# An antibody Fv against a freshwater metagenome protein

An asparagine in a surface loop is the landmark of this site, offering hydrogen bonds through both side chain and backbone. It belongs to our target, an unannotated protein from a freshwater metagenome, or possibly one domain of it.

Target: MISQTPAGLVSAPKGSAITLVVSKGSKFVFIPNVYSIETTKATAALKDLGLKVKIRSIGKKSVKYVTNVSPKVGAKVLRGTVVTITVG

Starting Fv: VH: EVQLVESGGGLVQPKGSLKLSCAASGFTIRKYEMNWVRQAPGKGLEWVARIAPDFFGGATYYADSVKDRFTISRDDSQSMLYLQMNNLKTEDTAMYYCVRGPGNLFKPGTGRPLEYWGQGTLVTVSA VL: DIQMTQSTSSLSASLGDRVTISCRASQDVNKNLNWYQQKPDGTVKVLIYYASKLQSGVPSRFSGSGSGTDYSLTISNLEQEDIATYFCQQTLIPPWTFGGGTKLEIK

Backbone model:
Amino acid sequence: MISQTPAGLVSAPKGSAITLVVSKGSKFVFIPNVYSIETTKATAALKDLGLKVKIRSIGKKSVKYVTNVSPKVGAKVLRGTVVTITVG
Amino acid sequence: EVQLVESGGGLVQPKGSLKLSCAASGFTIRKYEMNWVRQAPGKGLEWVARIAPDFFGGATYYADSVKDRFTISRDDSQSMLYLQMNNLKTEDTAMYYCVRGPGNLFKPGTGRPLEYWGQGTLVTVSA
Amino acid sequence: DIQMTQSTSSLSASLGDRVTISCRASQDVNKNLNWYQQKPDGTVKVLIYYASKLQSGVPSRFSGSGSGTDYSLTISNLEQEDIATYFCQQTLIPPWTFGGGTKLEIK
Repeated sequence: MISQTPAGLVSAPKGSAITLVVSKGSKFVFIPNVYSIETTKATAALKDLGLKVKIRSIGKKSVKYVTNVSPKVGAKVLRGTVVTITVG
Repeated sequence: EVQLVESGGGLVQPKGSLKLSCAASGFTIRKYEMNWVRQAPGKGLEWVARIAPDFFGGATYYADSVKDRFTISRDDSQSMLYLQMNNLKTEDTAMYYCVRGPGNLFKPGTGRPLEYWGQGTLVTVSA
Repeated sequence: DIQMTQSTSSLSASLGDRVTISCRASQDVNKNLNWYQQKPDGTVKVLIYYASKLQSGVPSRFSGSGSGTDYSLTISNLEQEDIATYFCQQTLIPPWTFGGGTKLEIK
């Protein structure tokens, strides 16, 4: 069964040398440092890494910047993890 | 080794224009936050402009005092950072520093230190 | 904008002294605060980042502390080479403002 749970640590290229195995080394991503980045640019960068984004908006300014990110910068998370950015 | 060398400063009249250059070596410029910081004679440091790494689309940021008059840009193939300054005012008189910020996008708790500073180029805006 | 205030603009101390330089932000910066040293010849280097982390190559007699709106830089066992102006800077949101600086002189 493991033939599919491409755990990443086990180099068992069960079939698609790099393919079938969606775990082809991309199962995890690290949270990038999006602090002080404008909301739309931060969101785009996170989505390009395969993460989902939740935005908490504070204040009335039309242009907002990331003041907090959760999980923390540098955390190792699964692709598809929801990252919450607070913008103000 | 990292080096930042500014040039293009000089004497200019109010409402004039000037373009500053910064030659960067020892690193890949597009991967780092690049900044201009200035210091008027006898005064403190003032952040002026930033261009973000490619990872963030090269987004640009400006201090309110220079917004709409200054443009930060870079040429990745020539490893150059620029500051186009238009409609200059006497209060723009300062030493202008080219400054490299962080390139490590995954280091937690970085605080974004301005780690490498050039020697500066002097801009004097005087009637 | 976040205002950064260094209430002491200049300070004199003796070699070997311990001094503390303060910095106050107009709002919580959550330790997004750095300290810089500008030597008399104009050269600038970062000493402390993220409120308390020592930059590589900086002597351990420099330390930073604080949270929220109140931060400080402490220099222990002052040496002649510490003659400089010290600036704090918040890095939470743009503009990334500096404090006005504290000039340190040694008697």

Binder residues carry HC or LC for the heavy or light chain, numbered sequentially along each chain; unprefixed residues are the target's. All structures and outcomes here are predictions, so experiments could tell a different story.

At the start, HC L105 and HC R112 hold that asparagine, N33, while phenylalanines from CDR-H2 and CDR-H3 cover the nonpolar surface nearby. Each trial modifies the parent, meaning the best design so far.

## Trial 1: HC R50→K, LC P94→E

With HC R50→K and LC P94→E, the Fv likely ranks below the parent as a binder. In the parent, HC R50 in CDR-H2 hydrogen-bonds to S36, and LC P94 in CDR-L3 rests against Y65. The variant has no reliable pose, but lysine may miss the bond, and glutamate may suit the aromatic ring poorly.

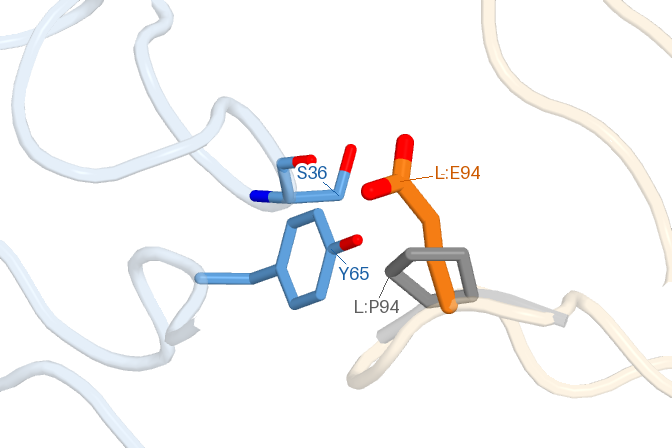
LC P94→E is overlaid on the parent's pose, with the old side chain gray, the new one orange, and target S36 and Y65 blue. Only one of the repeated predictions is pictured each time, with dashes for its possible hydrogen bonds; the text goes by what most predictions agree on, which may be fewer bonds.

## Trial 2: HC F56→H, HC F106→H, HC R112→L

The takeaway for HC F56→H, HC F106→H and HC R112→L is that predicted binding deteriorates. The parent's HC F56 covers V34, I37 and A45, HC F106 covers F30, I31 and P32, and HC R112 bonds to N33 and the Y35 backbone. No trustworthy pose emerges; polar rings on nonpolar patches, or the loss of arginine's donors, could be responsible.

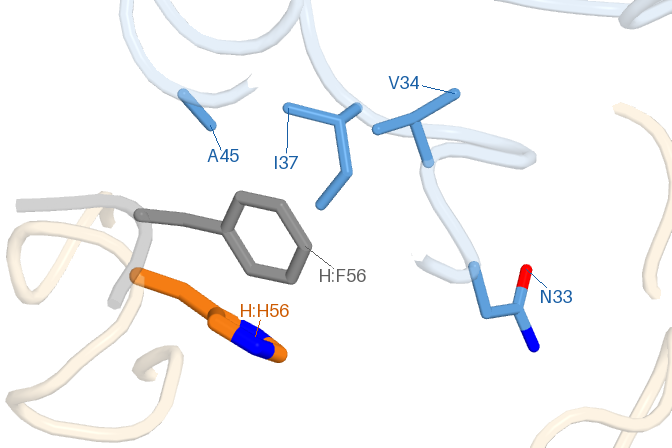
HC F56→H is overlaid on the parent's pose beside N33, V34, I37 and A45.

## Trial 3: HC F55→L, LC L92→Q

With HC F55→L and LC L92→Q in place, modelled engagement is worse than the parent's. HC F55 spans P32 and the helical residues A45 and L49, while LC L92 lies on T67. The new geometry is uncertain, though either replacement could sacrifice nonpolar contact. The starting design remains the parent.

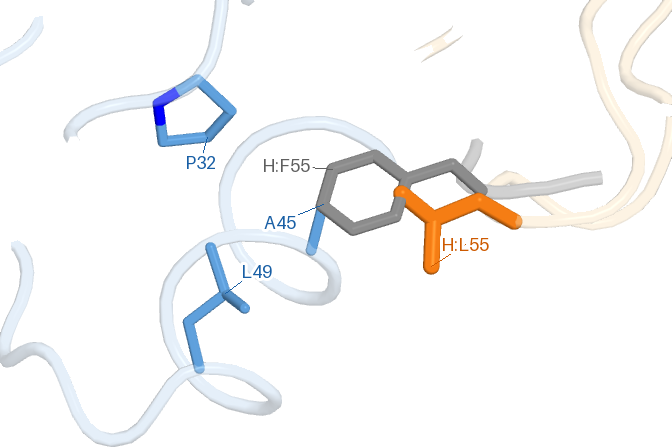
HC F55→L is overlaid on the parent's pose near P32, A45 and L49.

## Trial 4: HC R112→Y, LC N32→H

Engineered into the parent, HC R112→Y and LC N32→H greatly tighten predicted binding. In CDR-H3, arginine's hydrogen bonds to N33 and the Y35 backbone give way to a tyrosine lying against N33. In CDR-L1, histidine reaches Y35, where asparagine had no lasting contact. Ring packing may suit this loop, though I cannot divide the credit. Both changes carry forward.

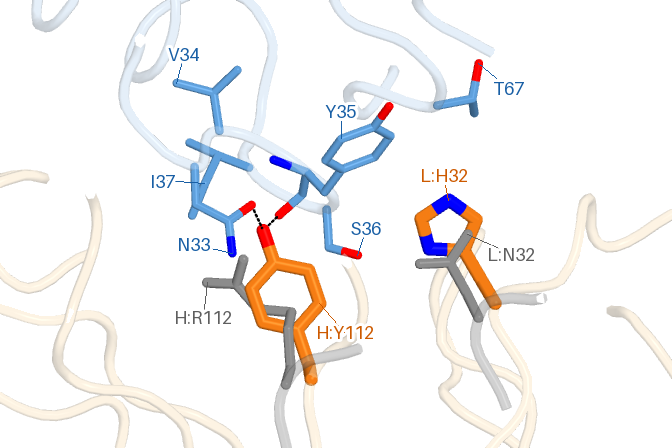
HC R112→Y and LC N32→H appear with the N33–I37 loop and T67.

## Trial 5: HC F55→I, LC L92→F, LC W96→F

The complex bearing HC F55→I, LC L92→F and LC W96→F is likely tighter than the parent's. HC I55 keeps P32 but lets go of A45 and L49, while LC F92 and LC F96 retain their predecessors' contacts with T67 and S36, respectively.

The pose shifts: HC F56 gains A42, LC I93 meets Y65, HC F106 trades F30 and P32 for N33, and HC L105 loses its backbone bond to N33. The benefit may lie in this overall reseating. This becomes the parent.

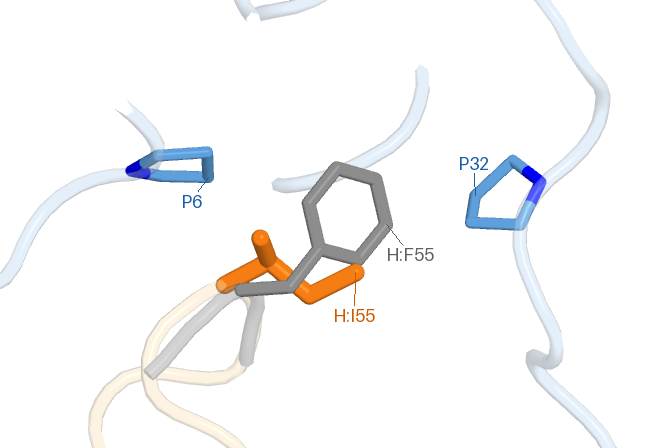
HC F55→I is shown near P6 and P32, with the old binder overlaid on the new pose.

## Trial 6: HC G103→P, HC Y112→F, LC H32→Q

Consider HC G103→P, HC Y112→F and LC H32→Q. Together they badly hurt predicted binding. In this parent, HC G103 grazes N33, HC Y112 bonds to N33 and lies against it and Y35, and LC H32 also meets Y35. Without a dependable pose, I can only suspect the missing hydroxyl, the lost imidazole or proline's constraint on CDR-H3.

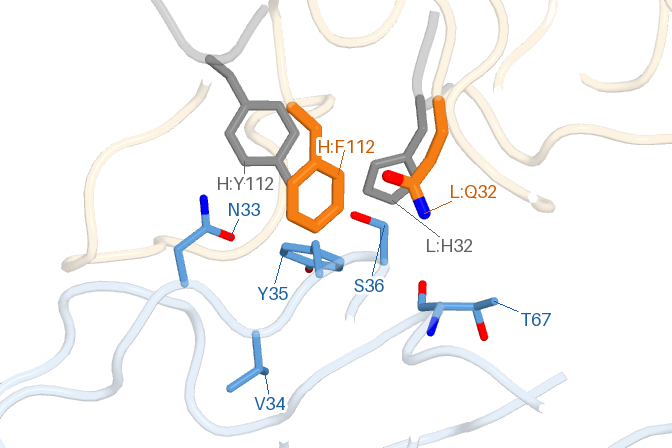
HC Y112→F and LC H32→Q are overlaid on the parent's pose beside N33–S36 and T67.

## Trial 7: HC R30→Q, HC R50→T

With HC R30→Q and HC R50→T, the binder likely falls far below the parent. HC R30 in CDR-H1 has no stable target partner, whereas HC R50 bonds to S36, including its backbone. The variant cannot be placed reliably, but threonine is probably too short to replace those bonds.

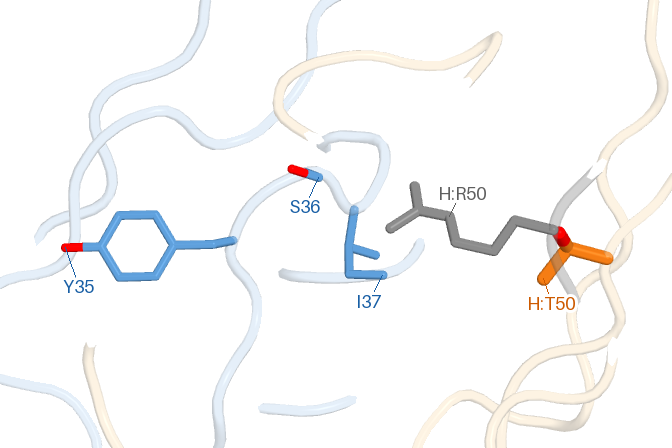
HC R50→T is shown with Y35, S36 and I37.

## Trial 8: HC I55→V, HC F56→L, HC F106→I

For HC I55→V, HC F56→L and HC F106→I, computed binding deteriorates sharply. The parent has HC I55 on P32, HC F56 among N33, V34, I37, A42 and A45, and HC F106 against N33 and V73. Each replacement is hydrophobic but smaller, suggesting that volume and shape matter, although no credible pose shows what is lost.

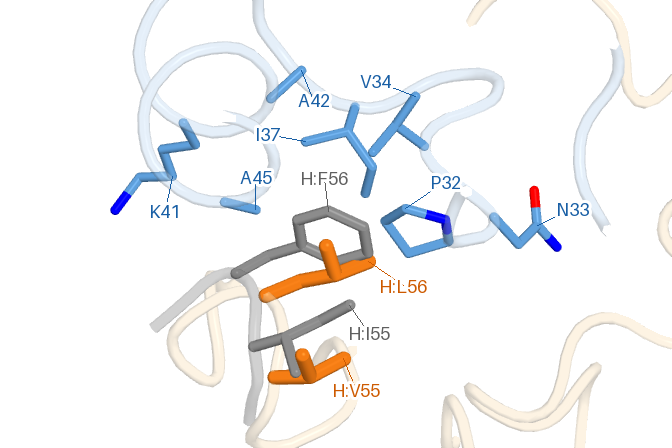
HC F56→L and HC I55→V appear with P32–V34, I37, K41, A42 and A45.

## Trial 9: HC F56→W, LC H32→F

With HC F56→W and LC H32→F in place, the target is expected to be engaged far worse, and the pose is unresolved. Tryptophan may crowd the space HC F56 fills between the target's loop and helix. Alternatively, phenylalanine may sit on Y35 less comfortably than the smaller, polar LC H32.

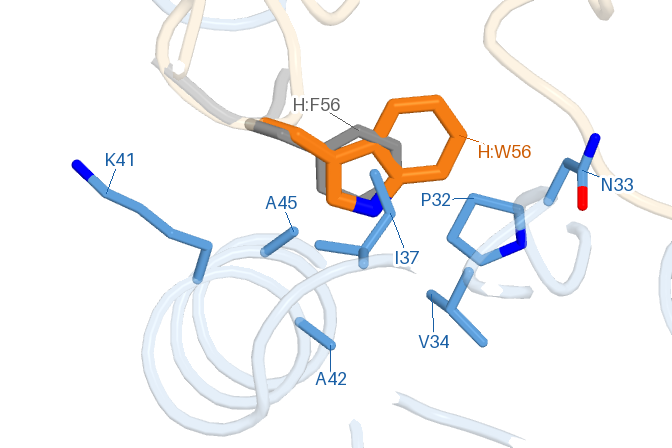
HC F56→W is overlaid on the parent's pose among P32–V34, I37, K41, A42 and A45.

## Trial 10: HC I55→V, HC L105→M

Introduced together, HC I55→V and HC L105→M greatly loosen predicted binding. HC I55 contacts P32, and HC L105 only brushes F30, I31 and P32. Valine could lose some packing, but the variant has no secure pose, and these modest contacts do not explain so large a drop.

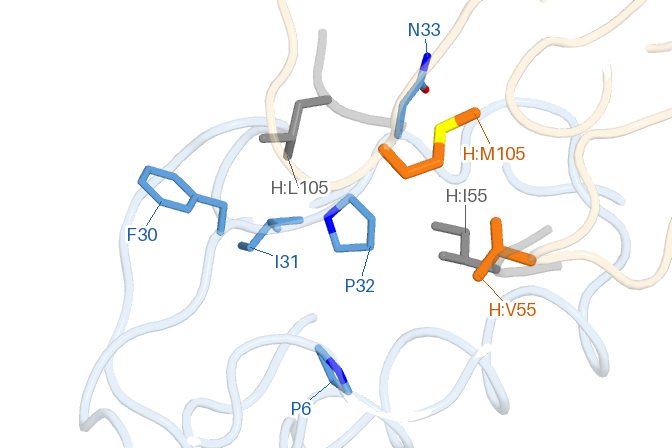
HC L105→M and HC I55→V are shown with P6 and F30–N33.

## Trial 11: HC A52→N, HC F56→N, LC P94→A

The complex bearing HC A52→N, HC F56→N and LC P94→A is likely much looser. HC A52 skims I37, part of the largely nonpolar patch under HC F56, and LC P94 leans on Y65. Placement is uncertain, but amides may be costly to bury here, and alanine offers Y65 less surface. The trial 5 design remains the parent.

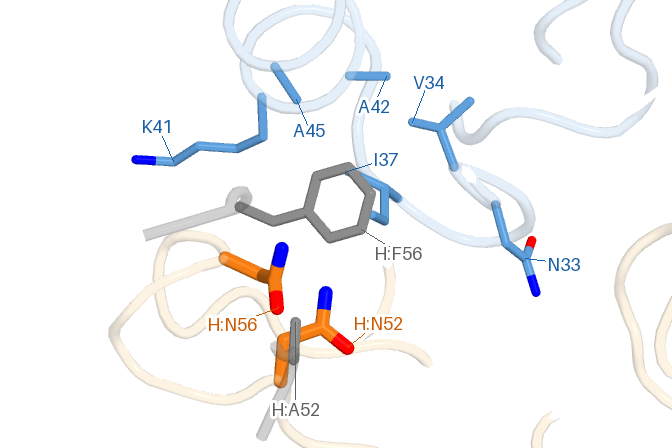
HC F56→N and HC A52→N appear beside N33, V34, I37, K41, A42 and A45.

## Trial 12: HC G57→Q, HC P102→N, LC F96→L

Now take HC G57→Q, HC P102→N and LC F96→L. They help predicted binding. HC Q57 in CDR-H2 hydrogen-bonds to K41, where glycine had no stable contact; its amide oxygen is a natural acceptor for lysine. HC N102 gives up proline's faint touch on N33, and LC L96 loses the ring's contact with S36.

The pose shifts, restoring the backbone bond between HC L105 and N33 and moving HC F106 from N33 onto F30 and I31, while HC F56 leaves A42. Either the new bond or the reseating could explain the gain. All three changes carry forward.

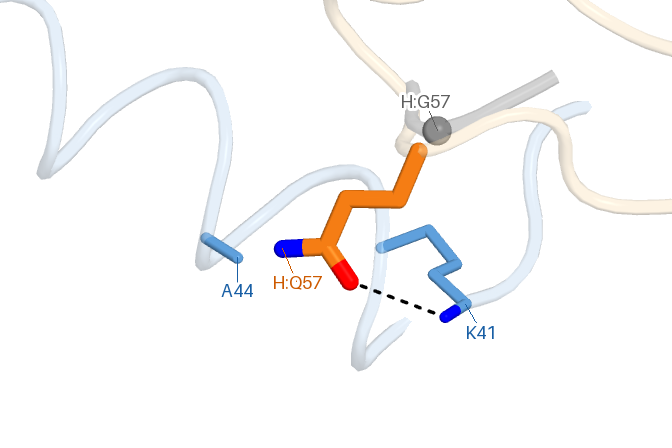
HC G57→Q is shown with K41 and A44.

## Trial 13: HC R50→I, HC L105→Q, LC P94→V

With HC R50→I, HC L105→Q and LC P94→V, the binder likely ranks far below the parent, and its pose is indeterminate. Isoleucine cannot reproduce arginine's bonds to S36, and valine may not match proline's fit against S36 and Y65. HC L105 bonds to N33 through its backbone, which glutamine could in principle still do.

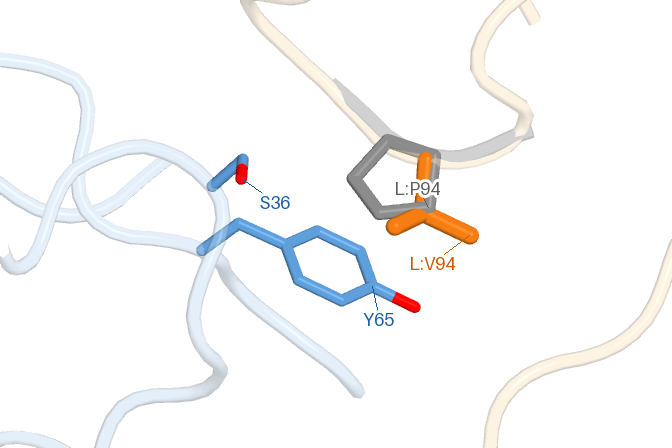
LC P94→V is overlaid on the parent's pose near S36 and Y65.

## Trial 14: HC F56→E, HC L105→N, HC G109→K

The verdict on HC F56→E, HC L105→N and HC G109→K is that modelled binding deteriorates steeply. The Fv adopts a different pose, with HC E56 forming a salt bridge to K72 in place of the ring's contacts with V34, I37 and A45. HC N105 loses the N33 bond, and HC K109, like the glycine, finds no regular partner. The ion pair apparently cannot repay these losses.

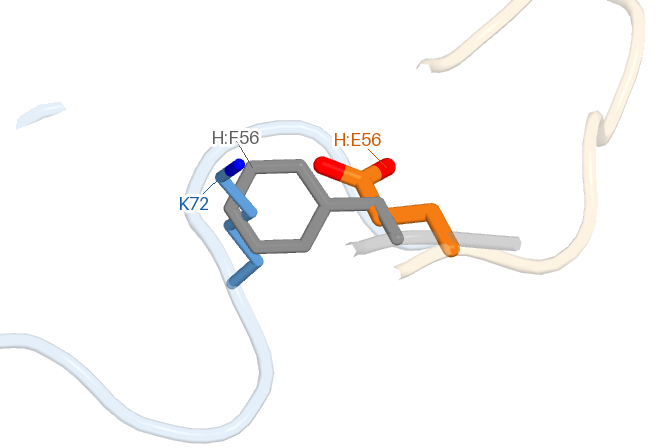
HC F56→E is shown with K72, with the old binder overlaid on the new pose.

## Trial 15: HC F56→I, LC T91→R

With HC F56→I and LC T91→R in place, predicted engagement is worse than the parent's. HC I56 keeps I37 but loses V34 and A45, and LC R91 in CDR-L3 merely grazes S36, as threonine does. HC I55 gains L49, HC Q57 swaps its K41 bond for one to D48 and meets A44, and HC T110 loses its backbone bond to N33. The new contacts seem insufficient compensation, and the parent stands.

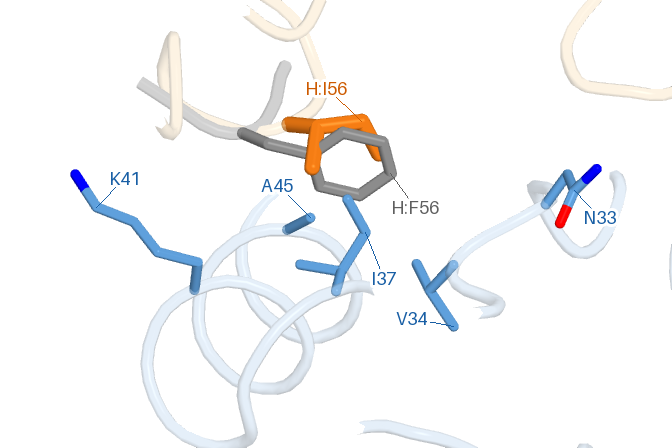
HC F56→I appears with N33, V34, I37, K41 and A45.

## The resulting Fv and what the target wants

The best design comes from trial 12 and is predicted to bind far better than the start. It carries HC F55→I, HC G57→Q, HC P102→N, HC R112→Y, LC N32→H, LC L92→F and LC W96→L.

Final Fv: VH: EVQLVESGGGLVQPKGSLKLSCAASGFTIRKYEMNWVRQAPGKGLEWVARIAPDIFQGATYYADSVKDRFTISRDDSQSMLYLQMNNLKTEDTAMYYCVRGNGNLFKPGTGYPLEYWGQGTLVTVSA VL: DIQMTQSTSSLSASLGDRVTISCRASQDVNKHLNWYQQKPDGTVKVLIYYASKLQSGVPSRFSGSGSGTDYSLTISNLEQEDIATYFCQQTFIPPLTFGGGTKLEIK

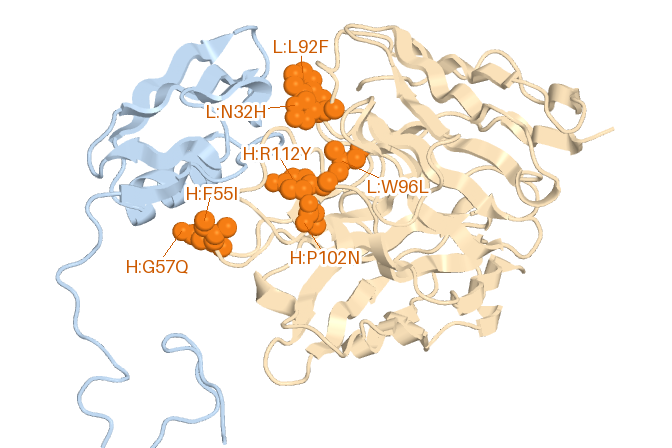
The final complex shows the target in pale blue and the binder in pale orange, with side chains that differ from the start as orange spheres.

Every trial combines changes, so preferences at single positions are inferences. Along the central loop, the predictions favor the long donor HC R50 at S36, rings at HC Y112 and LC H32 against N33 and Y35, and backbone bonds from HC L105 and HC T110 to N33.

Around it, they favor fitted nonpolar side chains: HC F56 on V34, I37 and A45, HC F106 on F30–P32, HC I55 on P32, and LC F92, LC I93 and LC P94 across Y65 and T67. Framework HC Y61 adds packing on I37 and Y65, and HC Q57 supplies an acceptor for K41.

The predictions argue against replacing HC R50, HC F56, HC F106 or LC P94. At HC F56, aliphatic, larger, polar and charged substitutes all occur only in losing designs. Even conservative changes deserve caution, since both designs carrying HC I55→V are computed to bind far worse.